# Mutating an antibody Fv against a bacterial VOC family protein

The target, a bacterial VOC family protein: MGAPVEWFDIMGKDGEQLKKFYSSLFGWKINSDNPMNYGVTDTDSGRGIGGGIATDEQGQPSVTIYITVKDINAKLKEIKTSGGSVLIERTVIPEMVTFAIFSDPDGNKIGLVEETECHDG

The starting Fv, numbered sequentially along each chain: VH: QVQLVQSGSELKKPGASVKVSCKASGYVSKYMIINWVRQAPGQGLEWMGWIAFENDKLTYAQGFTGRFVFSLDTSVSTAYLQISSLKAEDTAVYYCARELFGPGLAPFTNKGLDVWGQGTTVTVSS VL: DIQMTQSPSTLSASVGDRVTITCRASQSVFSYLAWYQQKPGKAPKLLIYKASRLHSGVPSRFSGSGSGTEFTLTISSLQPDDFATYYCQQYWEVPFTFGQGTKLEIK

Here is the predicted structure of the unmutated complex.
């Protein structure tokens, strides 16, 4: 029973260059028509996951994945006892998402998203 | 539970101006984008553009780049649509509608226009 | 600009019927497609977002499907409250665009 990865972020010093790189090499359609110039893509494959591509304001390259879990606080406790650390504690953004950010034992920044909804369909 | 409450209906003569307000009540997220949508009598919905609470950035649809001005007053959580030099074809219901968008949160936040104001009827007649 | 075309423009149906409304995009909008319901004199109301996700408080008889350029809204068993005009809207890229609407009427 594994927790799914449902999003990724690719960040770097030149987000426009990154958008061109991934679109030309992998055929991703990337749309940045939003106030933050955040590039959004479904990767146009009909399967897998979508993600974002943008400039990091501090110029730091990173790839982050977002793992969906049922209970963020329980998971963060397990993460801490397993050699990880918490970078952003459980945070509720009303009507949007509940998330957290942790660092694994090697310092990779990884996101958590809390499963919050009951689907009627 | 955000609600969008718009100012009351307006009757105007050609050449006048109108300013429609859209006040958000309840929890107002910095990720809120106010979209403006027009509906002429008996017609469908027409997207006019948006303005973002986070940084005041805005976009107008092509037909709305002249006499239409979006603005915000974040101290009172209110968006405004100002229409100058009113023409008869501006007669319509004008809606504000909320979109939520956060970088790195897109799959969890982008639910289309999930909260709508009640609409403001602007009637322009001579 | 991405053009959204709904069909049919008008649909007559009876309470209890299963109805399907179709929306076609002139180019791919992936899954960034919403459906709205509007009754006369009222603001539109969100039903479906991301093509298939049911908005909070919307009855489960509503469902959405599709991706890319072809999308459907289905009402599995019409209720009297469902007679309204329905709009699709793409929100993949600006300008965001609506379909022309489908008026669902009592037969």
């Amino acid at each position: 029973m594994g927790a799914p990865v449902e999003w990724f972020d690719i960040m770097g010093k030149d987000g426009e260059q990154l958008k061109k790189f991934y679109s030309s090499l992998f055929g991703w359609k990337i749309n940045s028509d939003n106030p933050m110039n955040y590039g959004v893509t479904d990767t146009d494959s009909g399967r897998g996951i979508g993600g974002g591509i943008a400039t990091d304001e501090q110029g730091q390259p990173s790839v982050t994945i977002y793992i969906t879990v049922k209970d963020i606080n329980a998971k963060l406790k397990e993460i801490k006892t397993s050699g990880g650390s918490v970078l952003i504690e459980r945070t509720v953004i009303p009507e949007m998402v509940t998330f957290a950010i942790f660092s694994d034992p090697d310092g990779n920044k990884i996101g958590l998203v809390e499963e919050t909804e009951c689907h009627d369909g | 539970q955000v609600q969008l409450v718009q100012s009351g209906s307006e009757l105007k003569k050609p050449g006048a101006s109108v300013k429609v307000s859209c006040k958000a009540s309840g929890y107002v997220s910095k990720y809120m984008i106010i979209n403006w949508v027009r509906q002429a009598p008996g017609q469908g919905l027409e997207w006019m553009g948006w303005i973002a609470f986070e940084n005041d950035k805005l976009t107008y649809a092509q037909g709305f780049t002249g006499r239409f001005v979006f603005s915000l007053d974040t101290s009172v959580s209110t968006a405004y649509l100002q229409i100058s030099s009113l023409k008869a074809e501006d007669t319509a219901v004008y809606y504000c509608a909320r979109e939520l968008f956060g970088p790195g949160l897109a799959p969890f936040t982008n639910k289309g226009l999930d909260v709508w104001g009640q609409g403001t009827t602007v009637t322009v007649s001579s | 600009d991405i053009q959204m075309t709904q069909s049919p423009s008008t649909l007559s149906a009876s309470v209890g019927d299963r109805v399907t409304i179709t929306c076609r995009a002139s180019q791919s909008v992936f899954s960034y497609l919403a459906w709205y319901q509007q009754k006369p004199g009222k603001a539109p109301k969100l039903l479906i977002y991301k093509a298939s996700r049911l908005h909070s408080g919307v009855p489960s008889r509503f469902s959405g499907s599709g991706s890319g350029t072809e999308f459907t809204l289905t009402i599995s068993s019409l209720q009297p409250d469902d007679f309204a005009t329905y709009y699709c809207q793409q929100y993949w890229e600006v300008p965001f665009t609506f379909g022309q609407g489908t008026k669902l009427e009592i037969k």

Every structure and every verdict on binding here comes from computation, with no experimental measurement behind it.

## Step 1: heavy p.Pro107Tyr and light p.Trp92Leu

Together, heavy p.Pro107Tyr and light p.Trp92Leu come out ahead in the prediction and form the new reference. In CDR-H3, the proline lies against target Trp7, whereas the tyrosine reaches target Tyr38 and Val40. In CDR-L3, the smaller leucine keeps target Asn31 but releases Lys29 and Val40.

Light Phe30 picks up target Val40 and Thr41, while heavy Phe101 leaves Val40 and heavy Gly104 loses its backbone hydrogen bond to target Tyr38. The aromatic rings may fit better around this hydrophobic patch, though neither mutation can be credited alone.

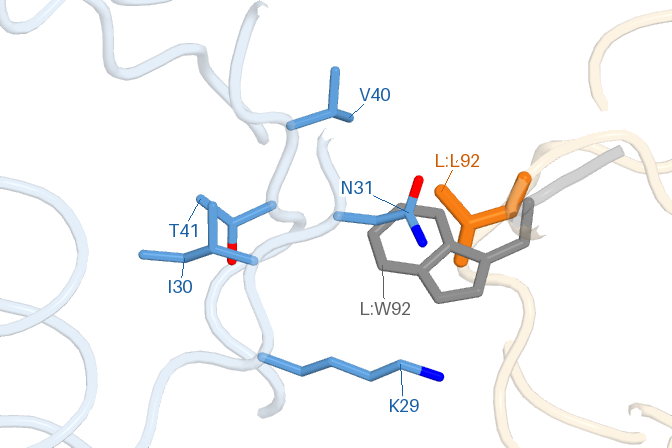
Light p.Trp92Leu is shown with the old side chain in gray, the new in orange, and target Lys29, Ile30, Asn31, Val40 and Thr41 in blue. The close-ups each come from a single predicted structure, whose polar contacts are dashed; a bond that most other predictions lack is treated as absent in the text.

## Step 2: heavy p.Glu54Lys, p.Leu105Asp and p.Thr109Tyr

With heavy p.Glu54Lys, p.Leu105Asp and p.Thr109Tyr, predicted affinity holds level, and the reference stays. Heavy 54 touches target Met36 with either charge. Heavy Asp105 trades leucine's packing on target Tyr66, Val97, Phe99 and Val113 for a backbone hydrogen bond to Tyr66. Heavy Tyr109 still touches target Met96 but lacks threonine's hydrogen bond to its backbone. Gains and losses may cancel.

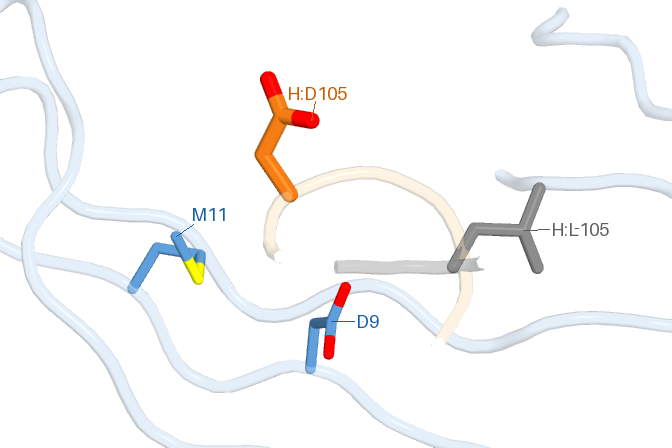
Heavy p.Leu105Asp appears near target Asp9 and Met11, with the old binder laid onto the new pose.

## Step 3: heavy p.Asn55Ser and p.Arg98Lys, light p.Ser28Gly

Heavy p.Asn55Ser and p.Arg98Lys with light p.Ser28Gly are predicted to diminish binding and are dropped. Heavy Lys98 preserves the salt bridge to target Glu95, and light Gly28 keeps the backbone hydrogen bond to target Lys29.

The clearer loss is in CDR-H2, where the shorter serine lacks asparagine's hydrogen bond to the backbone of target Pro35. Heavy Asp114 also approaches target Glu95, bringing like charges together. Either could contribute.

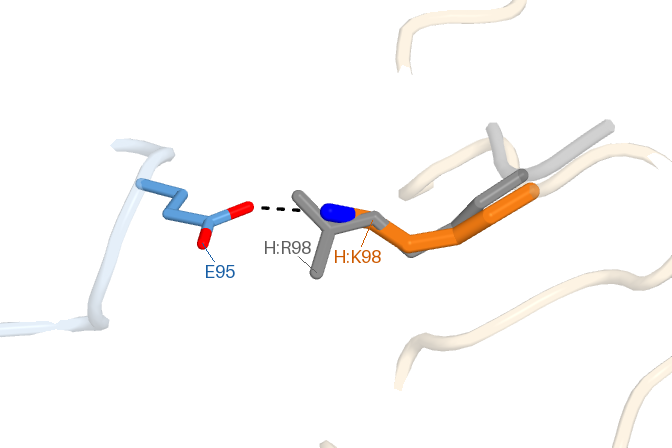
Heavy p.Arg98Lys is drawn with target Glu95.

## Step 4: heavy p.Tyr27Arg

Heavy p.Tyr27Arg leaves predicted affinity about where it was, so the reference is unchanged. The CDR-H1 tyrosine rests on target Pro94, while arginine finds no lasting partner. That ring contact seems to contribute little.

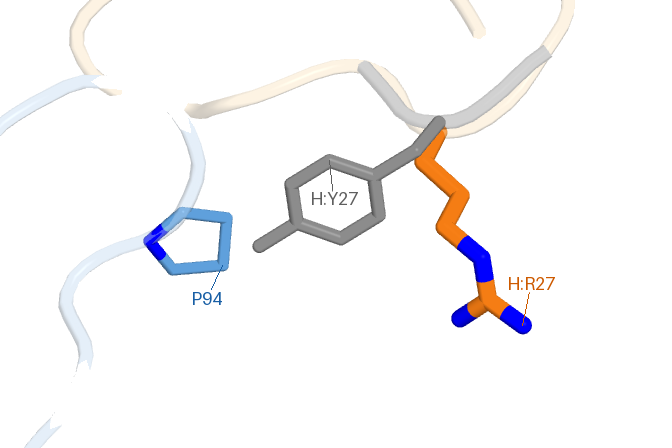
Heavy p.Tyr27Arg is drawn with target Pro94.

## Step 5: heavy p.Asn55Tyr, p.Phe101Trp and p.Tyr107Lys

Predicted affinity falls with heavy p.Asn55Tyr, p.Phe101Trp and p.Tyr107Lys, and none is kept. Heavy Tyr55 lies against target Pro35 and Met36 but forfeits the hydrogen bond. Heavy Trp101 extends phenylalanine's packing on target Asn34, Pro35 and Met36 to Tyr38 and Val40, while heavy Lys107 keeps Tyr38 and loses Val40. The broader packing may not repay a missing hydrogen bond and a charge beside a hydrophobic patch.

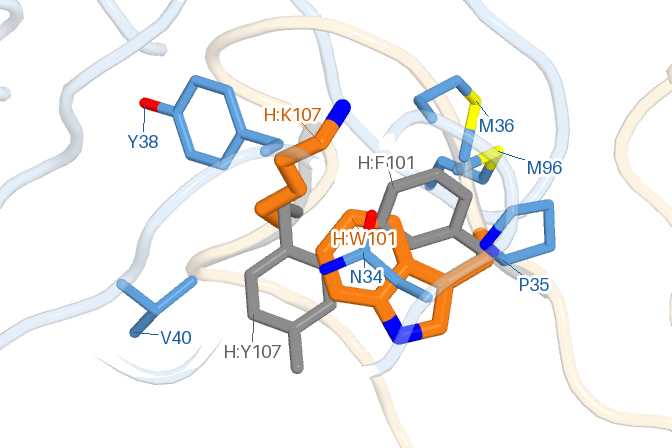
Heavy p.Phe101Trp and p.Tyr107Lys are shown with target Asn34, Pro35, Met36, Tyr38, Val40 and Met96.

## Step 6: heavy p.Pro103Val

Heavy p.Pro103Val draws level in the prediction and is not adopted here. Proline only grazes target Met36, whereas the branched valine sits against Met36 and Tyr38, and heavy Gly104 regains its backbone hydrogen bond to Tyr38. The contacts do not explain why no benefit follows.

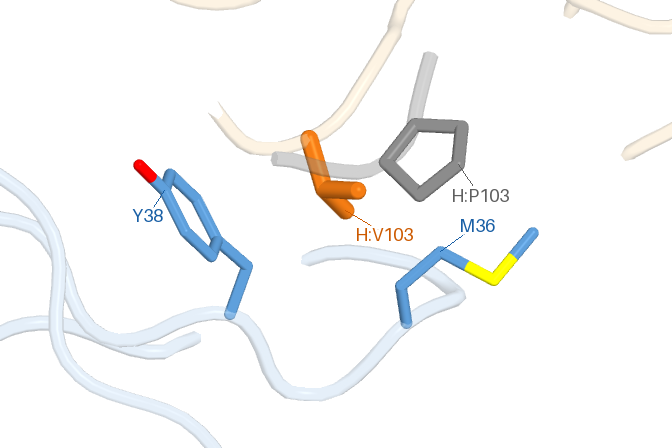
Heavy p.Pro103Val is drawn with target Met36 and Tyr38.

## Step 7: light p.Val94Thr and p.Phe96Pro

Light p.Val94Thr and p.Phe96Pro come out behind in the prediction, so the reference stands. Light Val94 packs against target Asp33 and makes a backbone hydrogen bond to it; threonine also packs and hydrogen-bonds there. Proline loses phenylalanine's faint touch on Asp33.

Farther away, light Phe30 lets go of target Lys29, Val40 and Thr41. Proline's constrained backbone may reshape CDR-L3 and shift the light chain.

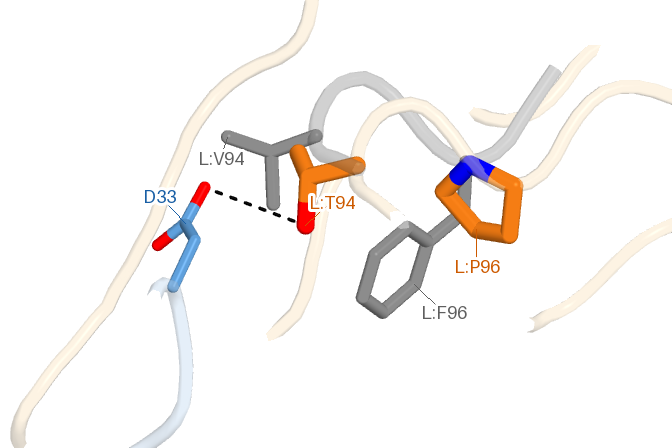
Light p.Val94Thr and p.Phe96Pro are shown with target Asp33.

## Step 8: heavy p.Gly104Phe and p.Phe108Tyr, light p.Arg53Lys

Heavy p.Gly104Phe and p.Phe108Tyr with light p.Arg53Lys make little difference to predicted binding and are set aside. Heavy Gly104 skims target Asp9 and Tyr38, and light Arg53 skims target Glu6; neither replacement holds a contact. Heavy Tyr108 keeps target Trp7 but loses Val113. A new hydrogen bond from heavy Lys111 to the backbone of target Glu95 may offset this.

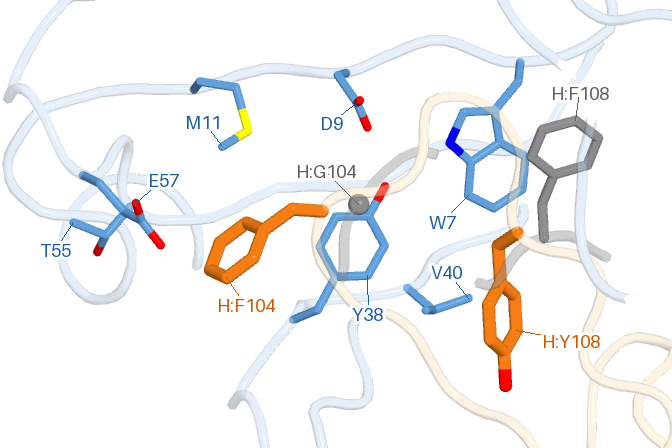
Heavy p.Phe108Tyr and p.Gly104Phe appear with target residues including Trp7, Asp9, Tyr38 and Val40.

## Step 9: heavy p.Ile33Lys and p.Phe101Pro

With heavy p.Ile33Lys and p.Phe101Pro, predicted affinity falls sharply, and both are discarded. In the reference, heavy Ile33 meets target Pro35, and heavy Phe101 covers target Asn34, Pro35 and Met36. The mutant cannot be placed reliably, so its contacts are unknown. Adding a charge and removing an aromatic ring plausibly spoils the nonpolar cradle for this target loop.

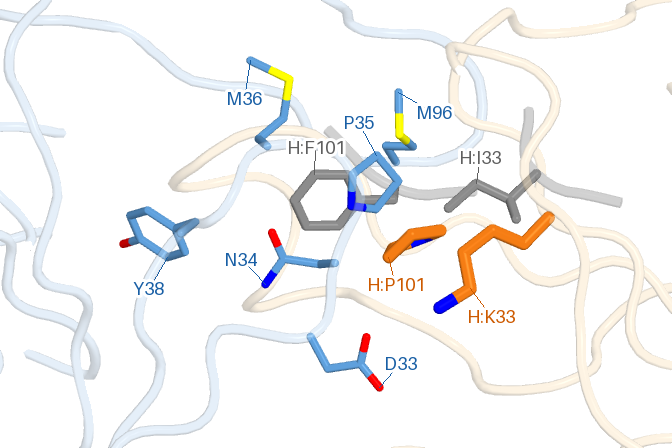
Heavy p.Phe101Pro and p.Ile33Lys are shown with target Asp33, Asn34, Pro35, Met36, Tyr38 and Met96.

## Step 10: heavy p.Gly102Ile, p.Pro103Val and p.Gly104Ser

Heavy p.Gly102Ile, p.Pro103Val and p.Gly104Ser are predicted to boost binding, and all enter the reference. This CDR-H3 stretch previously only brushes the target. Now heavy Ile102 packs against target Ile93 and Met96, heavy Val103 against target Met36 and Tyr38, and heavy Ser104 hydrogen-bonds to target Asp9. Heavy Phe108 adds target Tyr66, while heavy Leu100 leaves target Glu95.

Aliphatic side chains thus meet hydrophobic surfaces, and a hydroxyl meets a carboxylate. Since valine alone is neutral in step 6, the gain probably needs one or both of its neighbors.

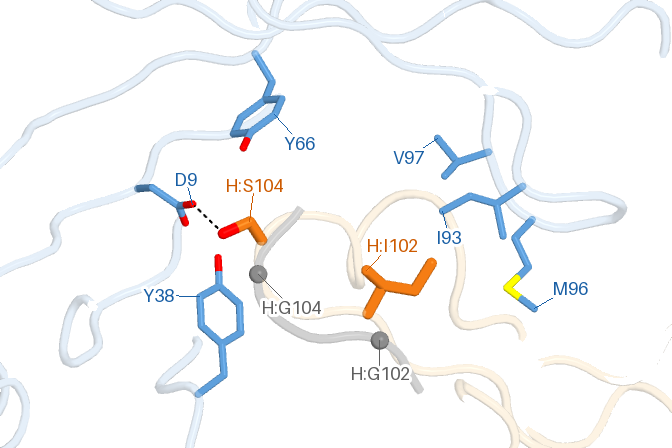
Heavy p.Gly104Ser and p.Gly102Ile are shown with target Asp9, Tyr38, Tyr66, Ile93, Met96 and Val97.

## Step 11: light p.Phe96Arg

Predicted affinity hardly moves with light p.Phe96Arg, which is not retained. Arginine turns a glancing contact with target Asp33 into a hydrogen bond to its backbone. Light Glu93, however, ends up near the same aspartate, and repulsion may cancel the gain.

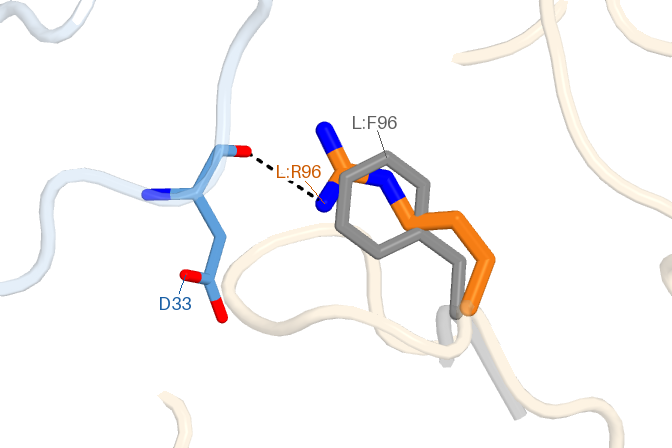
Light p.Phe96Arg is drawn with target Asp33.

## Step 12: heavy p.Thr109Val

Predicted affinity rises with heavy p.Thr109Val, which joins the reference. Both side chains pack against target Met96 and Val97, and the threonine no longer shows its earlier hydrogen bond. Replacing its hydroxyl with a methyl keeps the shape and probably suits these nonpolar neighbors better. Heavy Gln1 also gains a backbone hydrogen bond to target Glu95, while heavy Ile102 loses target Met96.

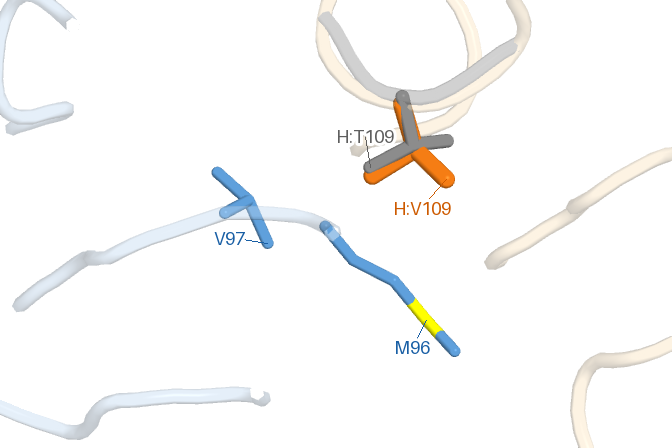
Heavy p.Thr109Val is drawn with target Met96 and Val97.

## Step 13: heavy p.Asn55Met and light p.Leu92His

Heavy p.Asn55Met with light p.Leu92His comes out behind in the prediction, leaving the reference in place. Methionine touches target Met36 but cannot replace asparagine's hydrogen bond to the Pro35 backbone. Histidine only skims target Asn31, where leucine packs. Serine, tyrosine and methionine at heavy 55 all lose that bond in designs that fall behind, which suggests it matters, although none is tested alone.

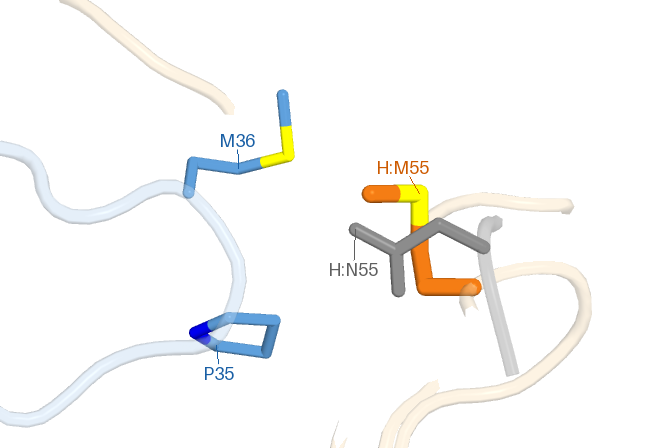
Heavy p.Asn55Met is drawn with target Pro35 and Met36.

## Step 14: heavy p.Phe101Pro and p.Leu105Tyr, light p.Phe30Leu

Heavy p.Phe101Pro and p.Leu105Tyr with light p.Phe30Leu are predicted to diminish binding greatly and are dropped. Heavy Phe101 packs against target Asn34, Met36 and Tyr38, while proline merely brushes Met36 and Met96. Heavy Tyr105 keeps target Phe99 and swaps packing on Tyr66 for backbone hydrogen bonds to Asp9 and Tyr66. Light Leu30 keeps target Asp42 but loses Lys29 and Thr41.

Heavy Ile102 and Val103 also leave target Ile93 and Met36, respectively. As in step 9, proline at heavy 101 is a likely culprit, perhaps by distorting CDR-H3.

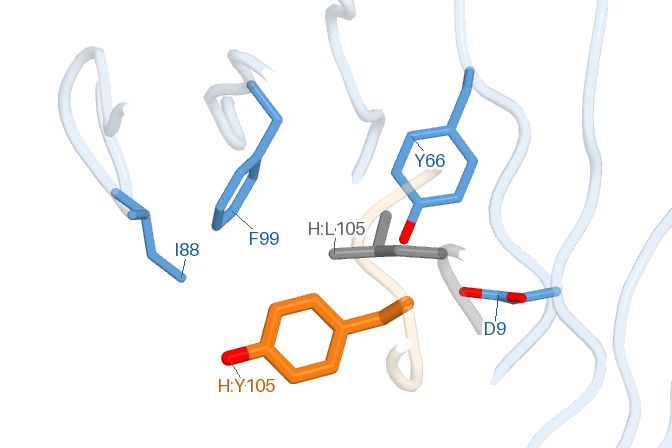
Heavy p.Leu105Tyr appears with target Asp9, Tyr66, Ile88 and Phe99, with the old binder laid onto the new pose.

## Step 15: heavy p.Ser29Phe, p.Ser104Phe and p.Phe108Tyr

Heavy p.Ser29Phe, p.Ser104Phe and p.Phe108Tyr land far behind in the prediction, and the reference stays. Heavy Phe29 loses serine's contact with target Met96. Heavy Phe104 reaches target Tyr66 and Phe99 but gives up the hydrogen bond to Asp9. Heavy Tyr108 keeps target Trp7, Tyr66 and Val113, exchanging Glu6 for Val97.

Phe104 and Tyr108 are tolerated together in step 8, so the cost may lie in the bulk at heavy 29, the loss of Ser104's bond, or a poorer fit in the remodelled loop.

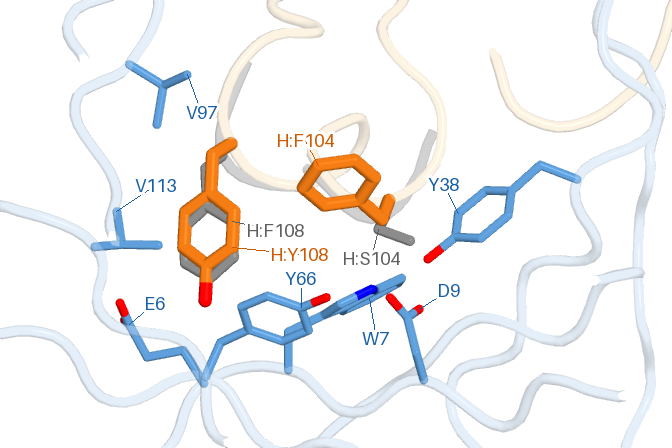
Heavy p.Phe108Tyr and p.Ser104Phe appear with target Glu6, Trp7, Asp9, Tyr38, Tyr66, Val97 and Val113.

## Step 16: heavy p.Ala52Tyr and p.Phe108Leu, light p.Leu92Tyr

Predicted affinity falls steeply with heavy p.Ala52Tyr and p.Phe108Leu plus light p.Leu92Tyr, and none is carried forward. Heavy Tyr52 adds target Met36 to alanine's contact with Pro35, while heavy Glu54 loses Met36. Light 92 touches target Asn31 either way.

Heavy Leu108 holds none of phenylalanine's contacts with target Glu6, Trp7, Tyr66 and Val113. Losing a flat ring across these strands is a plausible cause, though the new tyrosines may also crowd the interface.

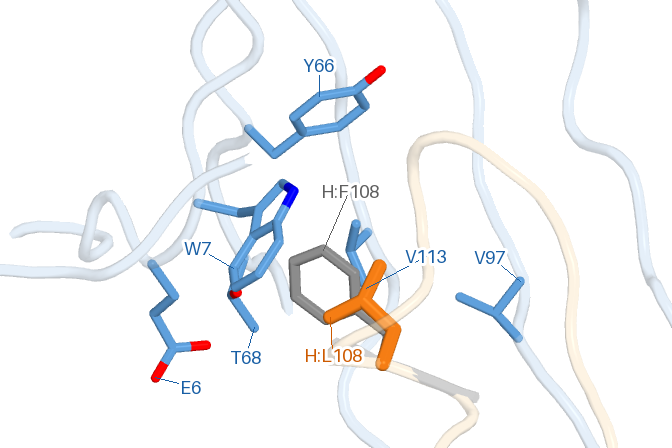
Heavy p.Phe108Leu is shown with target Glu6, Trp7, Tyr66, Thr68, Val97 and Val113.

## The final design and what the target asks for

The best design is the reference from step 12: VH: QVQLVQSGSELKKPGASVKVSCKASGYVSKYMIINWVRQAPGQGLEWMGWIAFENDKLTYAQGFTGRFVFSLDTSVSTAYLQISSLKAEDTAVYYCARELFIVSLAYFVNKGLDVWGQGTTVTVSS VL: DIQMTQSPSTLSASVGDRVTITCRASQSVFSYLAWYQQKPGKAPKLLIYKASRLHSGVPSRFSGSGSGTEFTLTISSLQPDDFATYYCQQYLEVPFTFGQGTKLEIK

It carries heavy p.Gly102Ile, p.Pro103Val, p.Gly104Ser, p.Pro107Tyr and p.Thr109Val, plus light p.Trp92Leu. It comes out far ahead of the start in the prediction, with a confidently modelled interface.

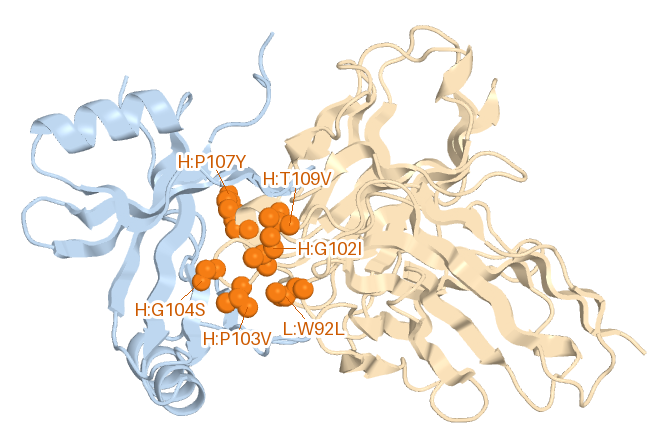
The final complex shows the target in pale blue, the binder in pale orange, and side chains that differ from the start as orange spheres.

The predictions favor a largely hydrophobic CDR-H3. Aromatic rings suit heavy 101, against target Asn34, Met36 and Tyr38, and heavy 108, against target Trp7, Tyr66 and Val113. Heavy Tyr107 ends up on target Trp7. Branched aliphatic side chains suit heavy 102 by target Ile93, heavy 103 by target Met36, and heavy 109 by target Met96 and Val97. Only the benefit of Val109 is isolated by a single mutation.

Around this core, the favored design pairs heavy Ser104 with target Asp9, heavy Asn55 with the target Pro35 backbone, and a positive charge at heavy 98 with target Glu95. Light Phe30 covers target Lys29, Thr41 and Asp42, light Leu92 meets target Asn31, and light Val94 holds target Asp33.

The predictions argue against proline at heavy 101 or light 96, lysine at heavy 33 or 107, bulky rings at heavy 29 or 52, replacing heavy Asn55, and removing the ring at heavy 108, although all these warnings come from combined mutations. Extra contact alone does not reliably raise predicted affinity; the gains appear to come from matching side chains to the target's local chemistry while preserving the main anchors.